Substitutions in a minibinder against a DUF3168 domain-containing protein

The target, a DUF3168 domain-containing protein from Alphaproteobacteria: MTDTAFPLQEAAFAAIASDPTVQSLLGNPVRFYDVAPESPTFPFAVFGDWKTSAYAGLPGAFEHDIRIRIFSRYGGRKETRQIMSALHDVLHDAPLSAPGHRLVSMRFVFSDVFLRADRGSWDGIMRFRAVDEVLAE

The starting binder: GPTYAELMEIFDKFMDENPEIEDPEEIFEAFVEFLKENGLIESEKEKVKSSNAELTWEEVKDDFIDYFKIYKPEKKNQ

Predicted complex (target, then binder):
Amino acid sequence: MTDTAFPLQEAAFAAIASDPTVQSLLGNPVRFYDVAPESPTFPFAVFGDWKTSAYAGLPGAFEHDIRIRIFSRYGGRKETRQIMSALHDVLHDAPLSAPGHRLVSMRFVFSDVFLRADRGSWDGIMRFRAVDEVLAE
Amino acid sequence: GPTYAELMEIFDKFMDENPEIEDPEEIFEAFVEFLKENGLIESEKEKVKSSNAELTWEEVKDDFIDYFKIYKPEKKNQ
């Protein structure tokens, strides 16, 4: 079974990592991870669960449910919301180029922010939905 | 009923108060039962509101289980 998620995930990361606004917020090199380091520098972000399924009625097309989580220790929602806005602008309707795949759509679904008071952080969640096609050899 | 953000804040505390529950499905089931027992929700039939969407409880479960795995990862290579 060909891994249908990895090329798109790499393309999404490349777009995020090269964006100047994201770099101003998450650093350069960017603090955006697949798996967070043991003692991360704040603020940082990660991909959460990435779920891929067949797109109904279209052979070779796949739907991706993409999660991003943001972590900030700024004393309020501002930094988390700024990071979320930058990530939205990078990914929503982005013309991502993934080898062997054609991106049909990339759409923001929702976001929210919540406080982890006992850990002193404001966490964000973002969800995107993408559809792509695996190109014939 | 509580919003998505309010539920996540309650869930974060609930995880800390129930450290013995290591199974993601089990912790979420216990959380929903806790919410019902405390009158915070009546059922899982109504959608949960966020700042810019409404989510089914199936979607909430998926997000909350993802959150749980980030902070209390299942044992690996143990």
């Amino acid at each position: 079974m060909t891994d249908t998620a990895f090329p798109l995930q790499e393309a999404a990361f490349a777009a995020i990592a090269s964006d100047p606004t994201v770099q101003s917020l998450l650093g350069n090199p960017v603090r955006f991870y697949d798996v967070a380091p043991e003692s991360p520098t704040f603020p940082f972000a990660v991909f959460g669960d990435w779920k891929t399924s067949a797109y109904a009625g279209l052979p070779g097309a796949f739907e991706h449910d993409i999660r991003i989580r943001i972590f900030s220790r700024y004393g309020g929602r501002k930094e988390t919301r700024q990071i979320m806005s930058a990530l939205h602008d990078v990914l929503h309707d982005a013309p991502l180029s993934a080898p062997g795949h054609r991106l049909v759509s990339m759409r923001f679904v929702f976001s929210d922010v919540f406080l982890r008071a006992d850990r002193g952080s404001w966490d964000g969640i973002m969800r995107f939905r993408a559809v792509d096609e695996v190109l014939a050899e | 009923g509580p919003t998505y953000a309010e539920l996540m804040e309650i869930f974060d505390k609930f995880m800390d108060e129930n450290p013995e529950i290591e199974d993601p499905e089990e912790i979420f089931e216990a959380f929903v039962e806790f919410l019902k027992e405390n009158g915070l929700i009546e059922s899982e039939k109504e959608k949960v509101k966020s700042s810019n969407a409404e989510l089914t409880w199936e979607e909430v479960k998926d997000d909350f289980i993802d959150y749980f795995k980030i902070y209390k990862p299942e044992k690996k290579n143990q």

Every structure and outcome here came from computation, and none was measured at the bench.

1. The first candidate carried P73->K, in binder helix 3, where the proline had no stable contact with the target. It was predicted to grip far more firmly than the starting design and became the baseline. The lysine made no lasting contact either, but binder Y67 gained a hydrogen bond to target D123, and binder E74 a salt bridge to target R116. Proline disrupts helices, so removing it probably helped position its neighbours.

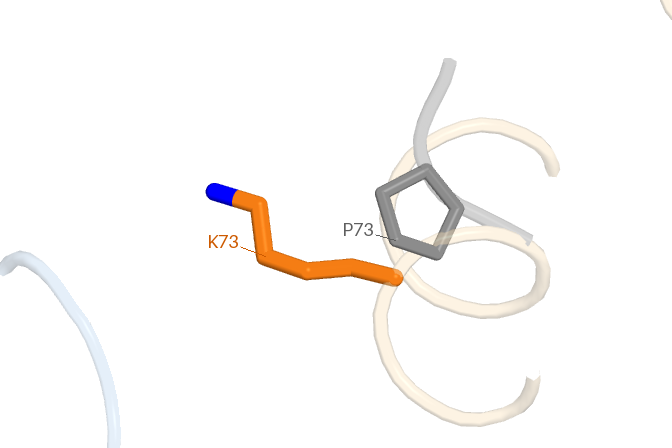
P73->K, with the old side chain gray and the new one orange; target residues, blue in the close-ups, are too distant to appear here. These views use one predicted model apiece and draw its polar contacts as dashes; a bond that most other predictions lack is treated as absent in the text.

2. D62->E + Y67->F changed helix 3, where D62 paired with target K51, and Y67 lay against target R69, F114 and R116 while hydrogen bonding to R116 and D123. The pair was expected to strengthen the complex and was carried forward. E62 switched to target R67, while F67 stayed against F114 and R116 without the hydrogen bonds. Neither substitution could claim the gain alone.

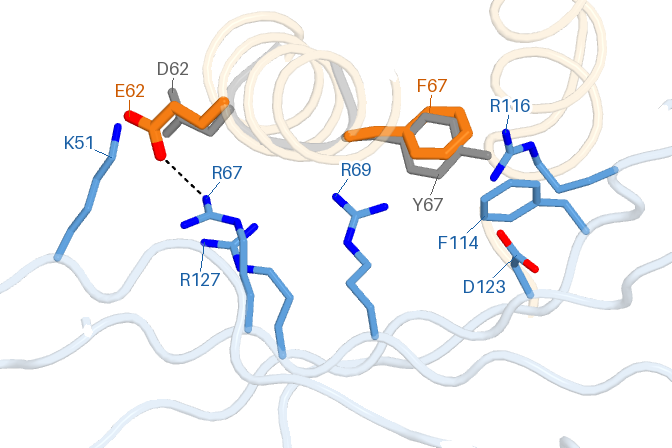
D62->E + Y67->F among target K51, R67, R69, F114, R116 and D123.

3. E62->D shortened the binder acid that bridged to target R67. Predicted engagement fell below the baseline. The aspartate only grazed target K51 and R67, and binder D63 lost touch with target I125. In this background, the extra reach of glutamate seemed to matter.

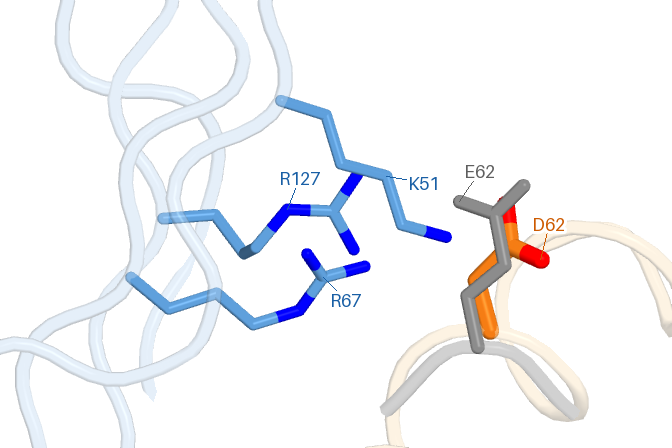
E62->D beside target K51, R67 and R127.

4. F67->W enlarged the binder ring resting on target F114 and R116. The modelled grip was far weaker than the baseline's. Tryptophan kept those neighbours and added target R69 and F71, so lost contacts did not explain the drop. The bulkier indole may have fitted awkwardly.

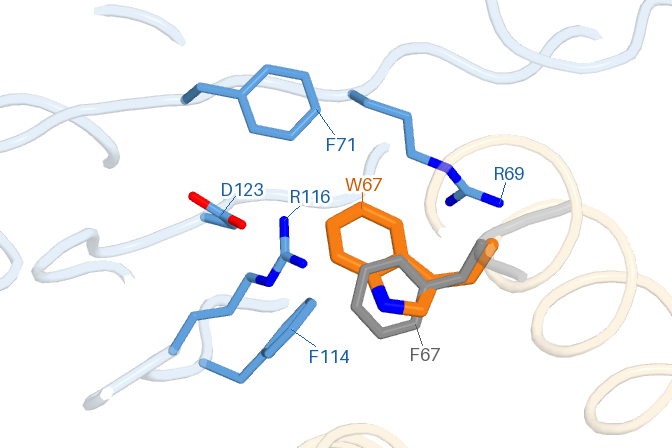
F67->W with target R69, F71, F114, R116 and D123.

5. A5->S altered a helix 1 residue that only brushed target D112, V113 and F114. The complex was expected to be about as stable as before, and the baseline stood. Serine was just as peripheral, suggesting that a small side chain, polar or not, could be accommodated.

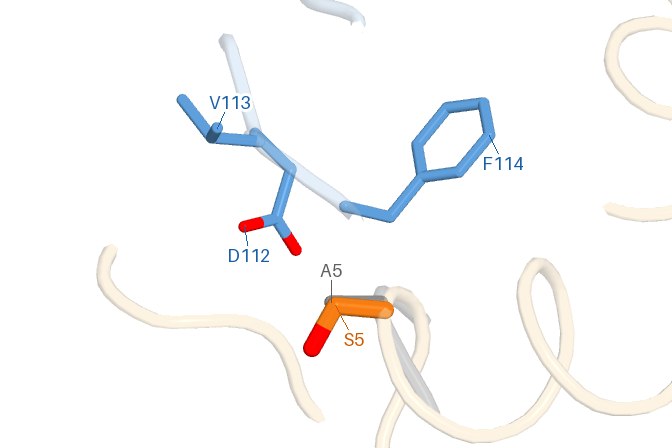
A5->S near target D112, V113 and F114.

6. Next came D12->I + F67->Y. In helix 1, D12 formed a salt bridge with target R116 but sat near the like charge of target D118; binder F67 leaned on F114 and R116. Computed engagement improved, and this became the baseline. I12 settled against F114 and R116, while Y67 touched target R69, F71 and F114 and hydrogen bonded to R116 and D123. Added nonpolar contact, relief of repulsion and the restored hydroxyl could each have contributed.

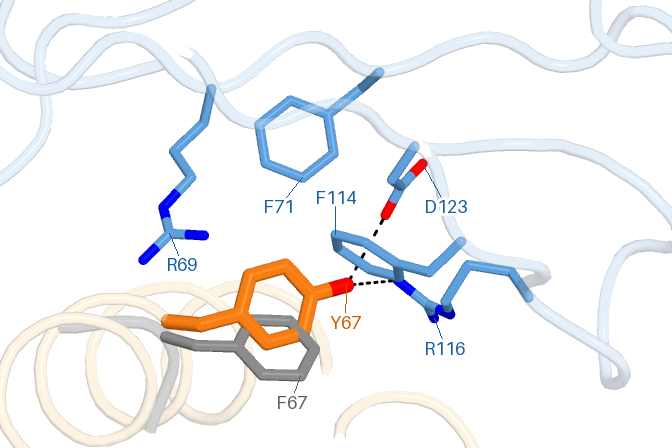
F67->Y with target R69, F71, F114, R116 and D123.

7. I12->F + Y71->N replaced the binder isoleucine against target F114 and R116, and the helix 3 tyrosine lying along R116. The candidate was predicted to hold far less firmly. F12 additionally reached target L115 and N71 hydrogen bonded to R116, but binder E74 lost its bridge to that arginine and binder I70 left target F71. Either extra bulk at 12 or the missing ring at 71 might have been responsible.

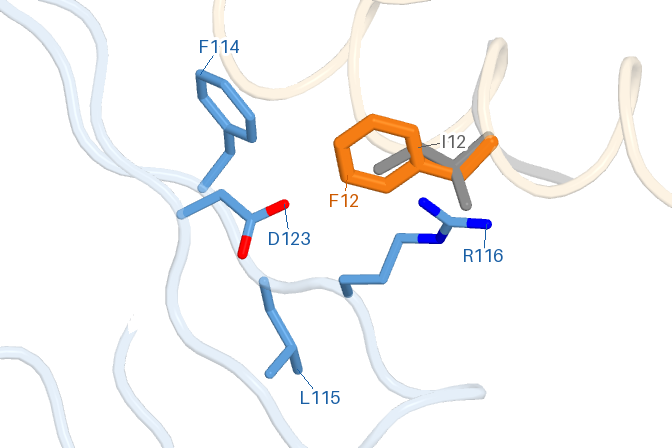
I12->F beside target F114, L115, R116 and D123.

8. D66->E lengthened a helix 3 acid that touched target G48, D49 and R67, hydrogen bonded to the D49 backbone and paired with target R69. Expected stability was essentially unchanged, and the baseline stayed. Glutamate lost the R67 contact but kept the hydrogen bond and salt bridge, which perhaps mattered more than length.

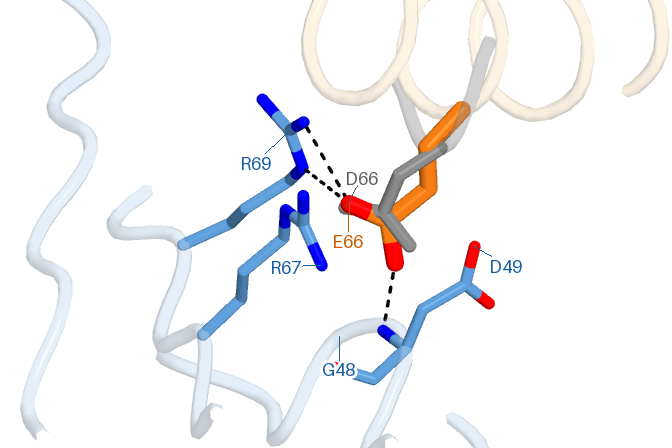
D66->E with target G48, D49, R67 and R69.

9. In M8->R + E74->I, the helix 1 methionine had rested on target F114, and the helix 3 glutamate had bridged to target R116 and R119. Predicted engagement dropped sharply. The binder could not be placed reliably, leaving no new contacts to read. Adding a positive charge and removing a negative one plausibly suited this arginine-rich surface poorly.

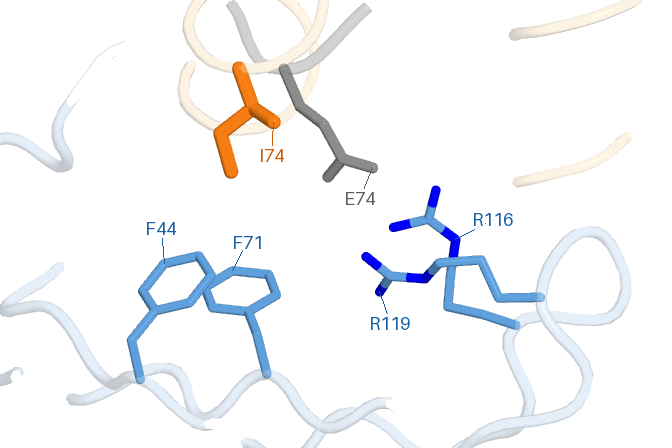
E74->I laid onto the baseline's pose, near target F71, R116 and R119.

10. A5->Y put a large ring where the binder's alanine skimmed target D112, V113 and F114. The computed grip was much weaker than the baseline's. Tyrosine did contact V113 and F114, but binder E9 lost its hold on target L115, including a backbone hydrogen bond. Since serine had been tolerated, the likely problem was bulk nudging helix 1 away from the strand.

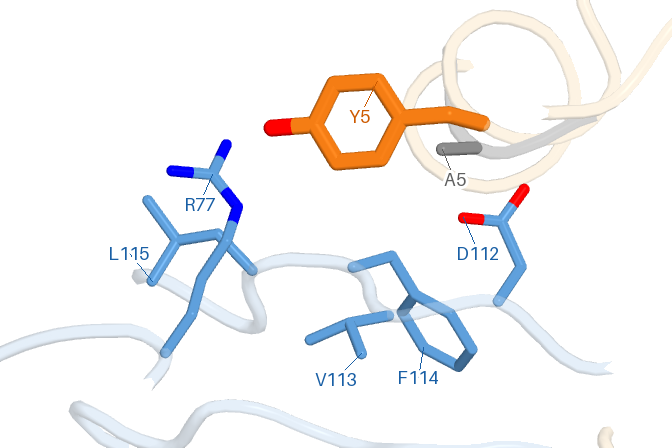
A5->Y beside target D112, V113, F114 and L115.

11. Y71->F removed the hydroxyl from the binder ring lying along target R116. This was expected to weaken the complex. Phenylalanine stayed against R116 and nothing else visibly changed, so the contacts offered no explanation. A more polar ring may simply have suited these charged surroundings.

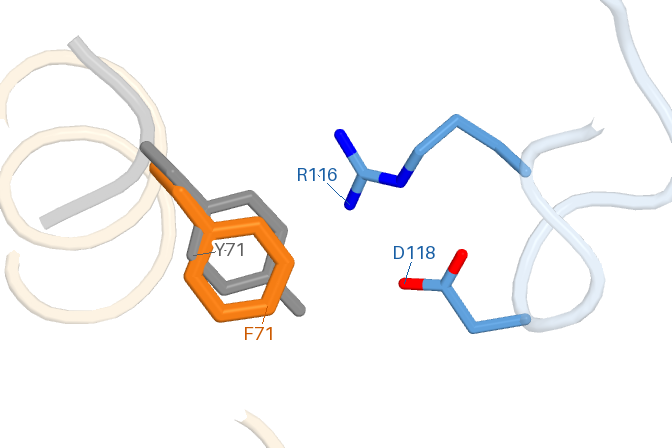
Binder Y71->F near target R116 and D118.

12. S50->H + Y67->W changed a binder loop serine at the fringe of target F110, S111 and D112, along with the tyrosine that touched target R69, F71 and F114 and hydrogen bonded to R116 and D123. Modelled engagement was greatly reduced. No trustworthy binding arrangement emerged. Tryptophan had already fared poorly at 67, and histidine might also have crowded the loop.

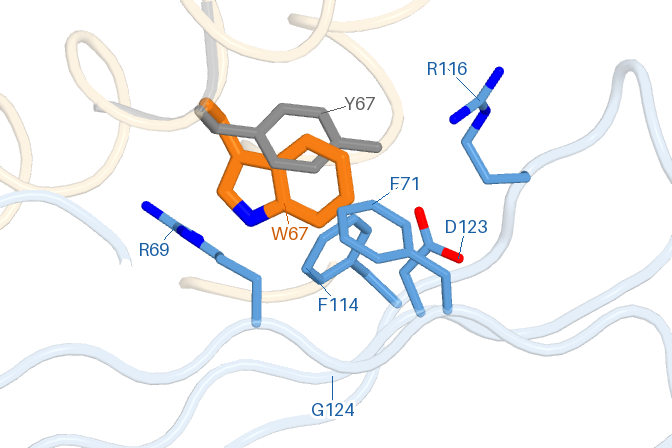
Y67->W laid onto the baseline's pose, among target R69, F71, F114, R116 and D123.

13. D66->Q + E74->D neutralized the binder acid engaging target R69 and the D49 backbone, and shortened the one bridging to target R116 and R119. The predicted hold was far weaker. D74 kept its salt bridges, whereas Q66 traded its bridge for a hydrogen bond to R69 and lost the backbone bond. Binder Y67 also lost its hydrogen bond to R116. Suspicion fell on the neutralized 66, though it was not tested alone.

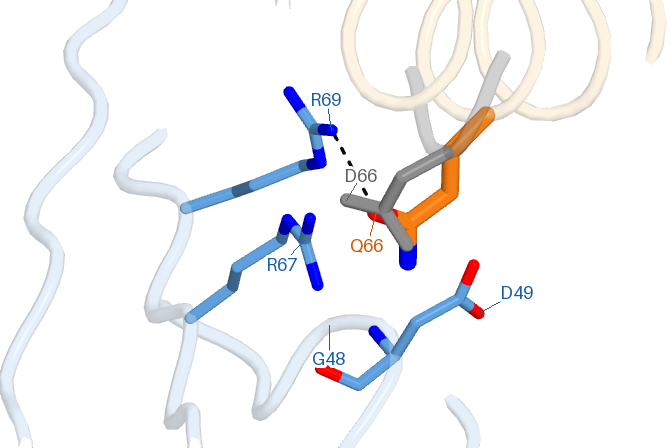
D66->Q with target G48, D49, R67 and R69.

14. Y67->L + K69->L replaced the binder tyrosine set among target R69, F71, F114, R116 and D123, and a helix 3 lysine paired with target D49. The complex was expected to be much less stable. L67 touched only target R69, and binder L69 found no lasting partner. Losing the ring, its hydroxyl and a salt bridge together probably accounted for the drop.

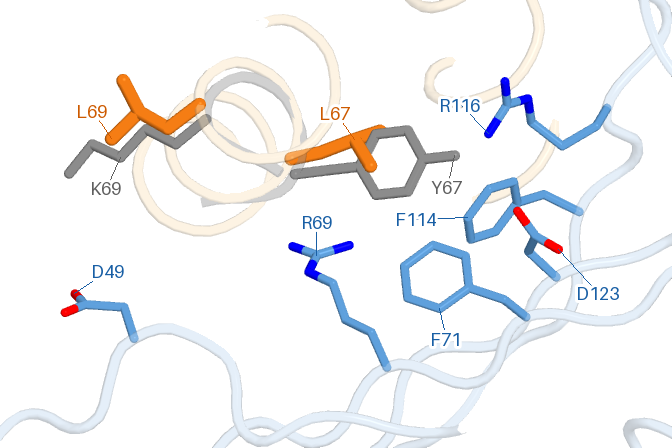
Y67->L + K69->L with target D49, R69, F71, F114, R116 and D123.

15. Y67->W, on its own, replaced the binder tyrosine hydrogen bonded to target R116 and D123. Computed engagement was reduced. Tryptophan lay against target R69, F114 and R116 but made no hydrogen bonds, again suggesting that a larger ring was a poor substitute. The loss was milder than in candidate 12, implying that S50->H had added a cost there.

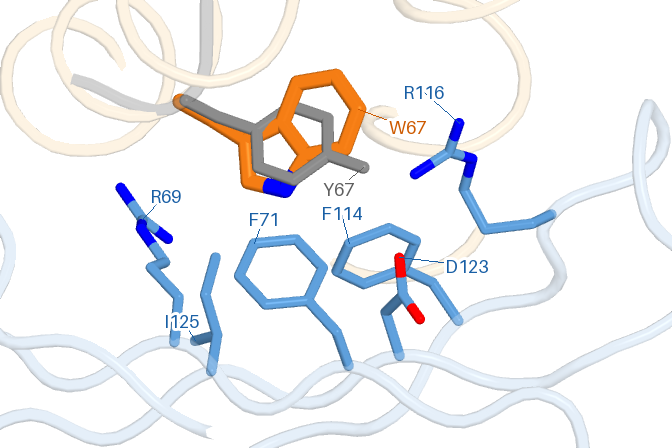
Y67->W among target R69, F71, F114, R116 and D123.

16. E62->D was tried again, now with binder I12 and Y67 present and the glutamate bridging to target K51 and R67. The candidate was predicted to grip more firmly and became the baseline. D62 kept the K51 bridge, binder D63 swapped target R127 for R69, and binder Y4 and N52 gained contact with target F114 and F108, respectively. The contrast with candidate 3 suggested that the preferred length depended on the surrounding interface.

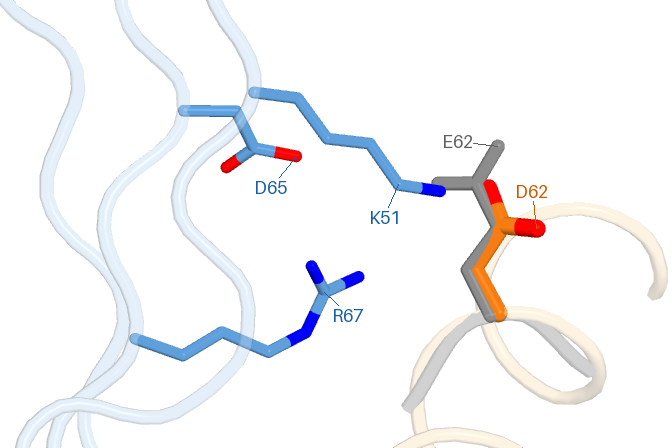
E62->D near target K51, D65 and R67.

17. L55->K + I70->R introduced positive charges where the binder's loop leucine rested on target F110 and its helix 3 isoleucine on target R69 and F71. The complex was expected to weaken greatly. Its geometry was too uncertain to interpret. Each substitution probably sacrificed nonpolar contact, and the new arginine may have been repelled by target R69.

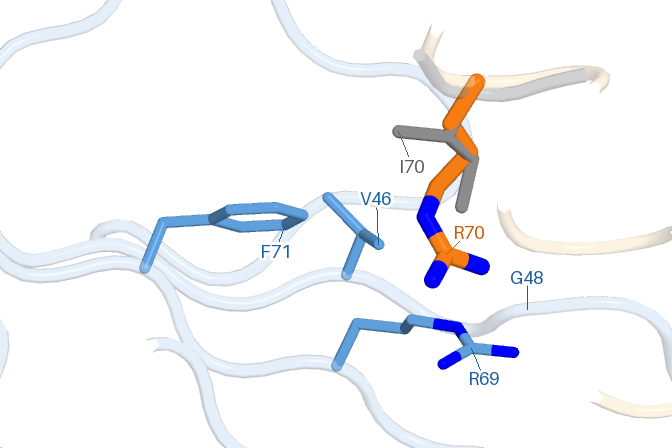
I70->R laid onto the baseline's pose, near target V46, G48, R69 and F71.

The best design was candidate 16, with a confidently modelled interface and far stronger predicted binding than the starting design: GPTYAELMEIFIKFMDENPEIEDPEEIFEAFVEFLKENGLIESEKEKVKSSNAELTWEEVKDDFIDYFKIYKKEKKNQ

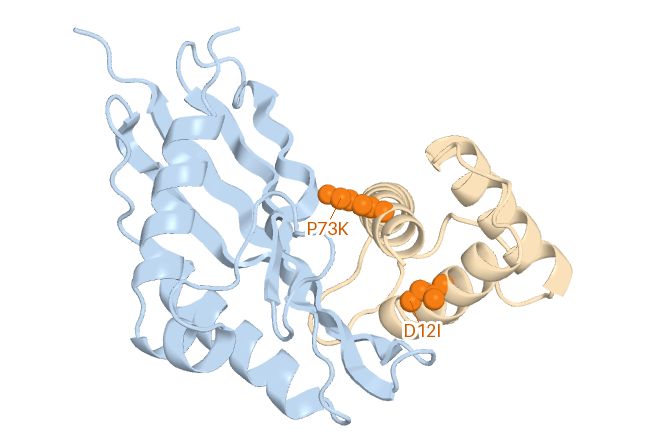
The final complex, with the target pale blue, the binder pale orange and the side chains that differ from the start as orange spheres.

Because positions 62 and 67 returned to their original residues, only P73->K and D12->I remained. The first helped on its own. The second was all that separated candidate 16 from candidate 1, so the predicted gains between them supported isoleucine at 12.

For this target, the predictions favored a binder that covered the aromatic residues on its strands and met the surrounding positive charges with acids. Binder Y4, A5, M8 and I12 covered target F114, while Y4, A53 and L55 lay on F110, and I70 on F71. Binder E9, S51 and N52 hydrogen bonded to the target backbone at L115 and S111. Tyrosine suited binder position 67, where it combined ring contacts with hydrogen bonds to target R116 and D123, although phenylalanine was workable. Tyrosine was also preferred at binder position 71, along R116.

Acids at binder 62, 63, 66 and 74 paired with target K51, R67, R69, R116 and R119. Either acid served at 66, while the better length at 62 depended on context. The predictions argued against proline at 73, a bulky residue at 5 and tryptophan at 67. Less certainly, since these substitutions came in pairs, they also argued against removing the acids or putting positive charges at 8, 55 and 70.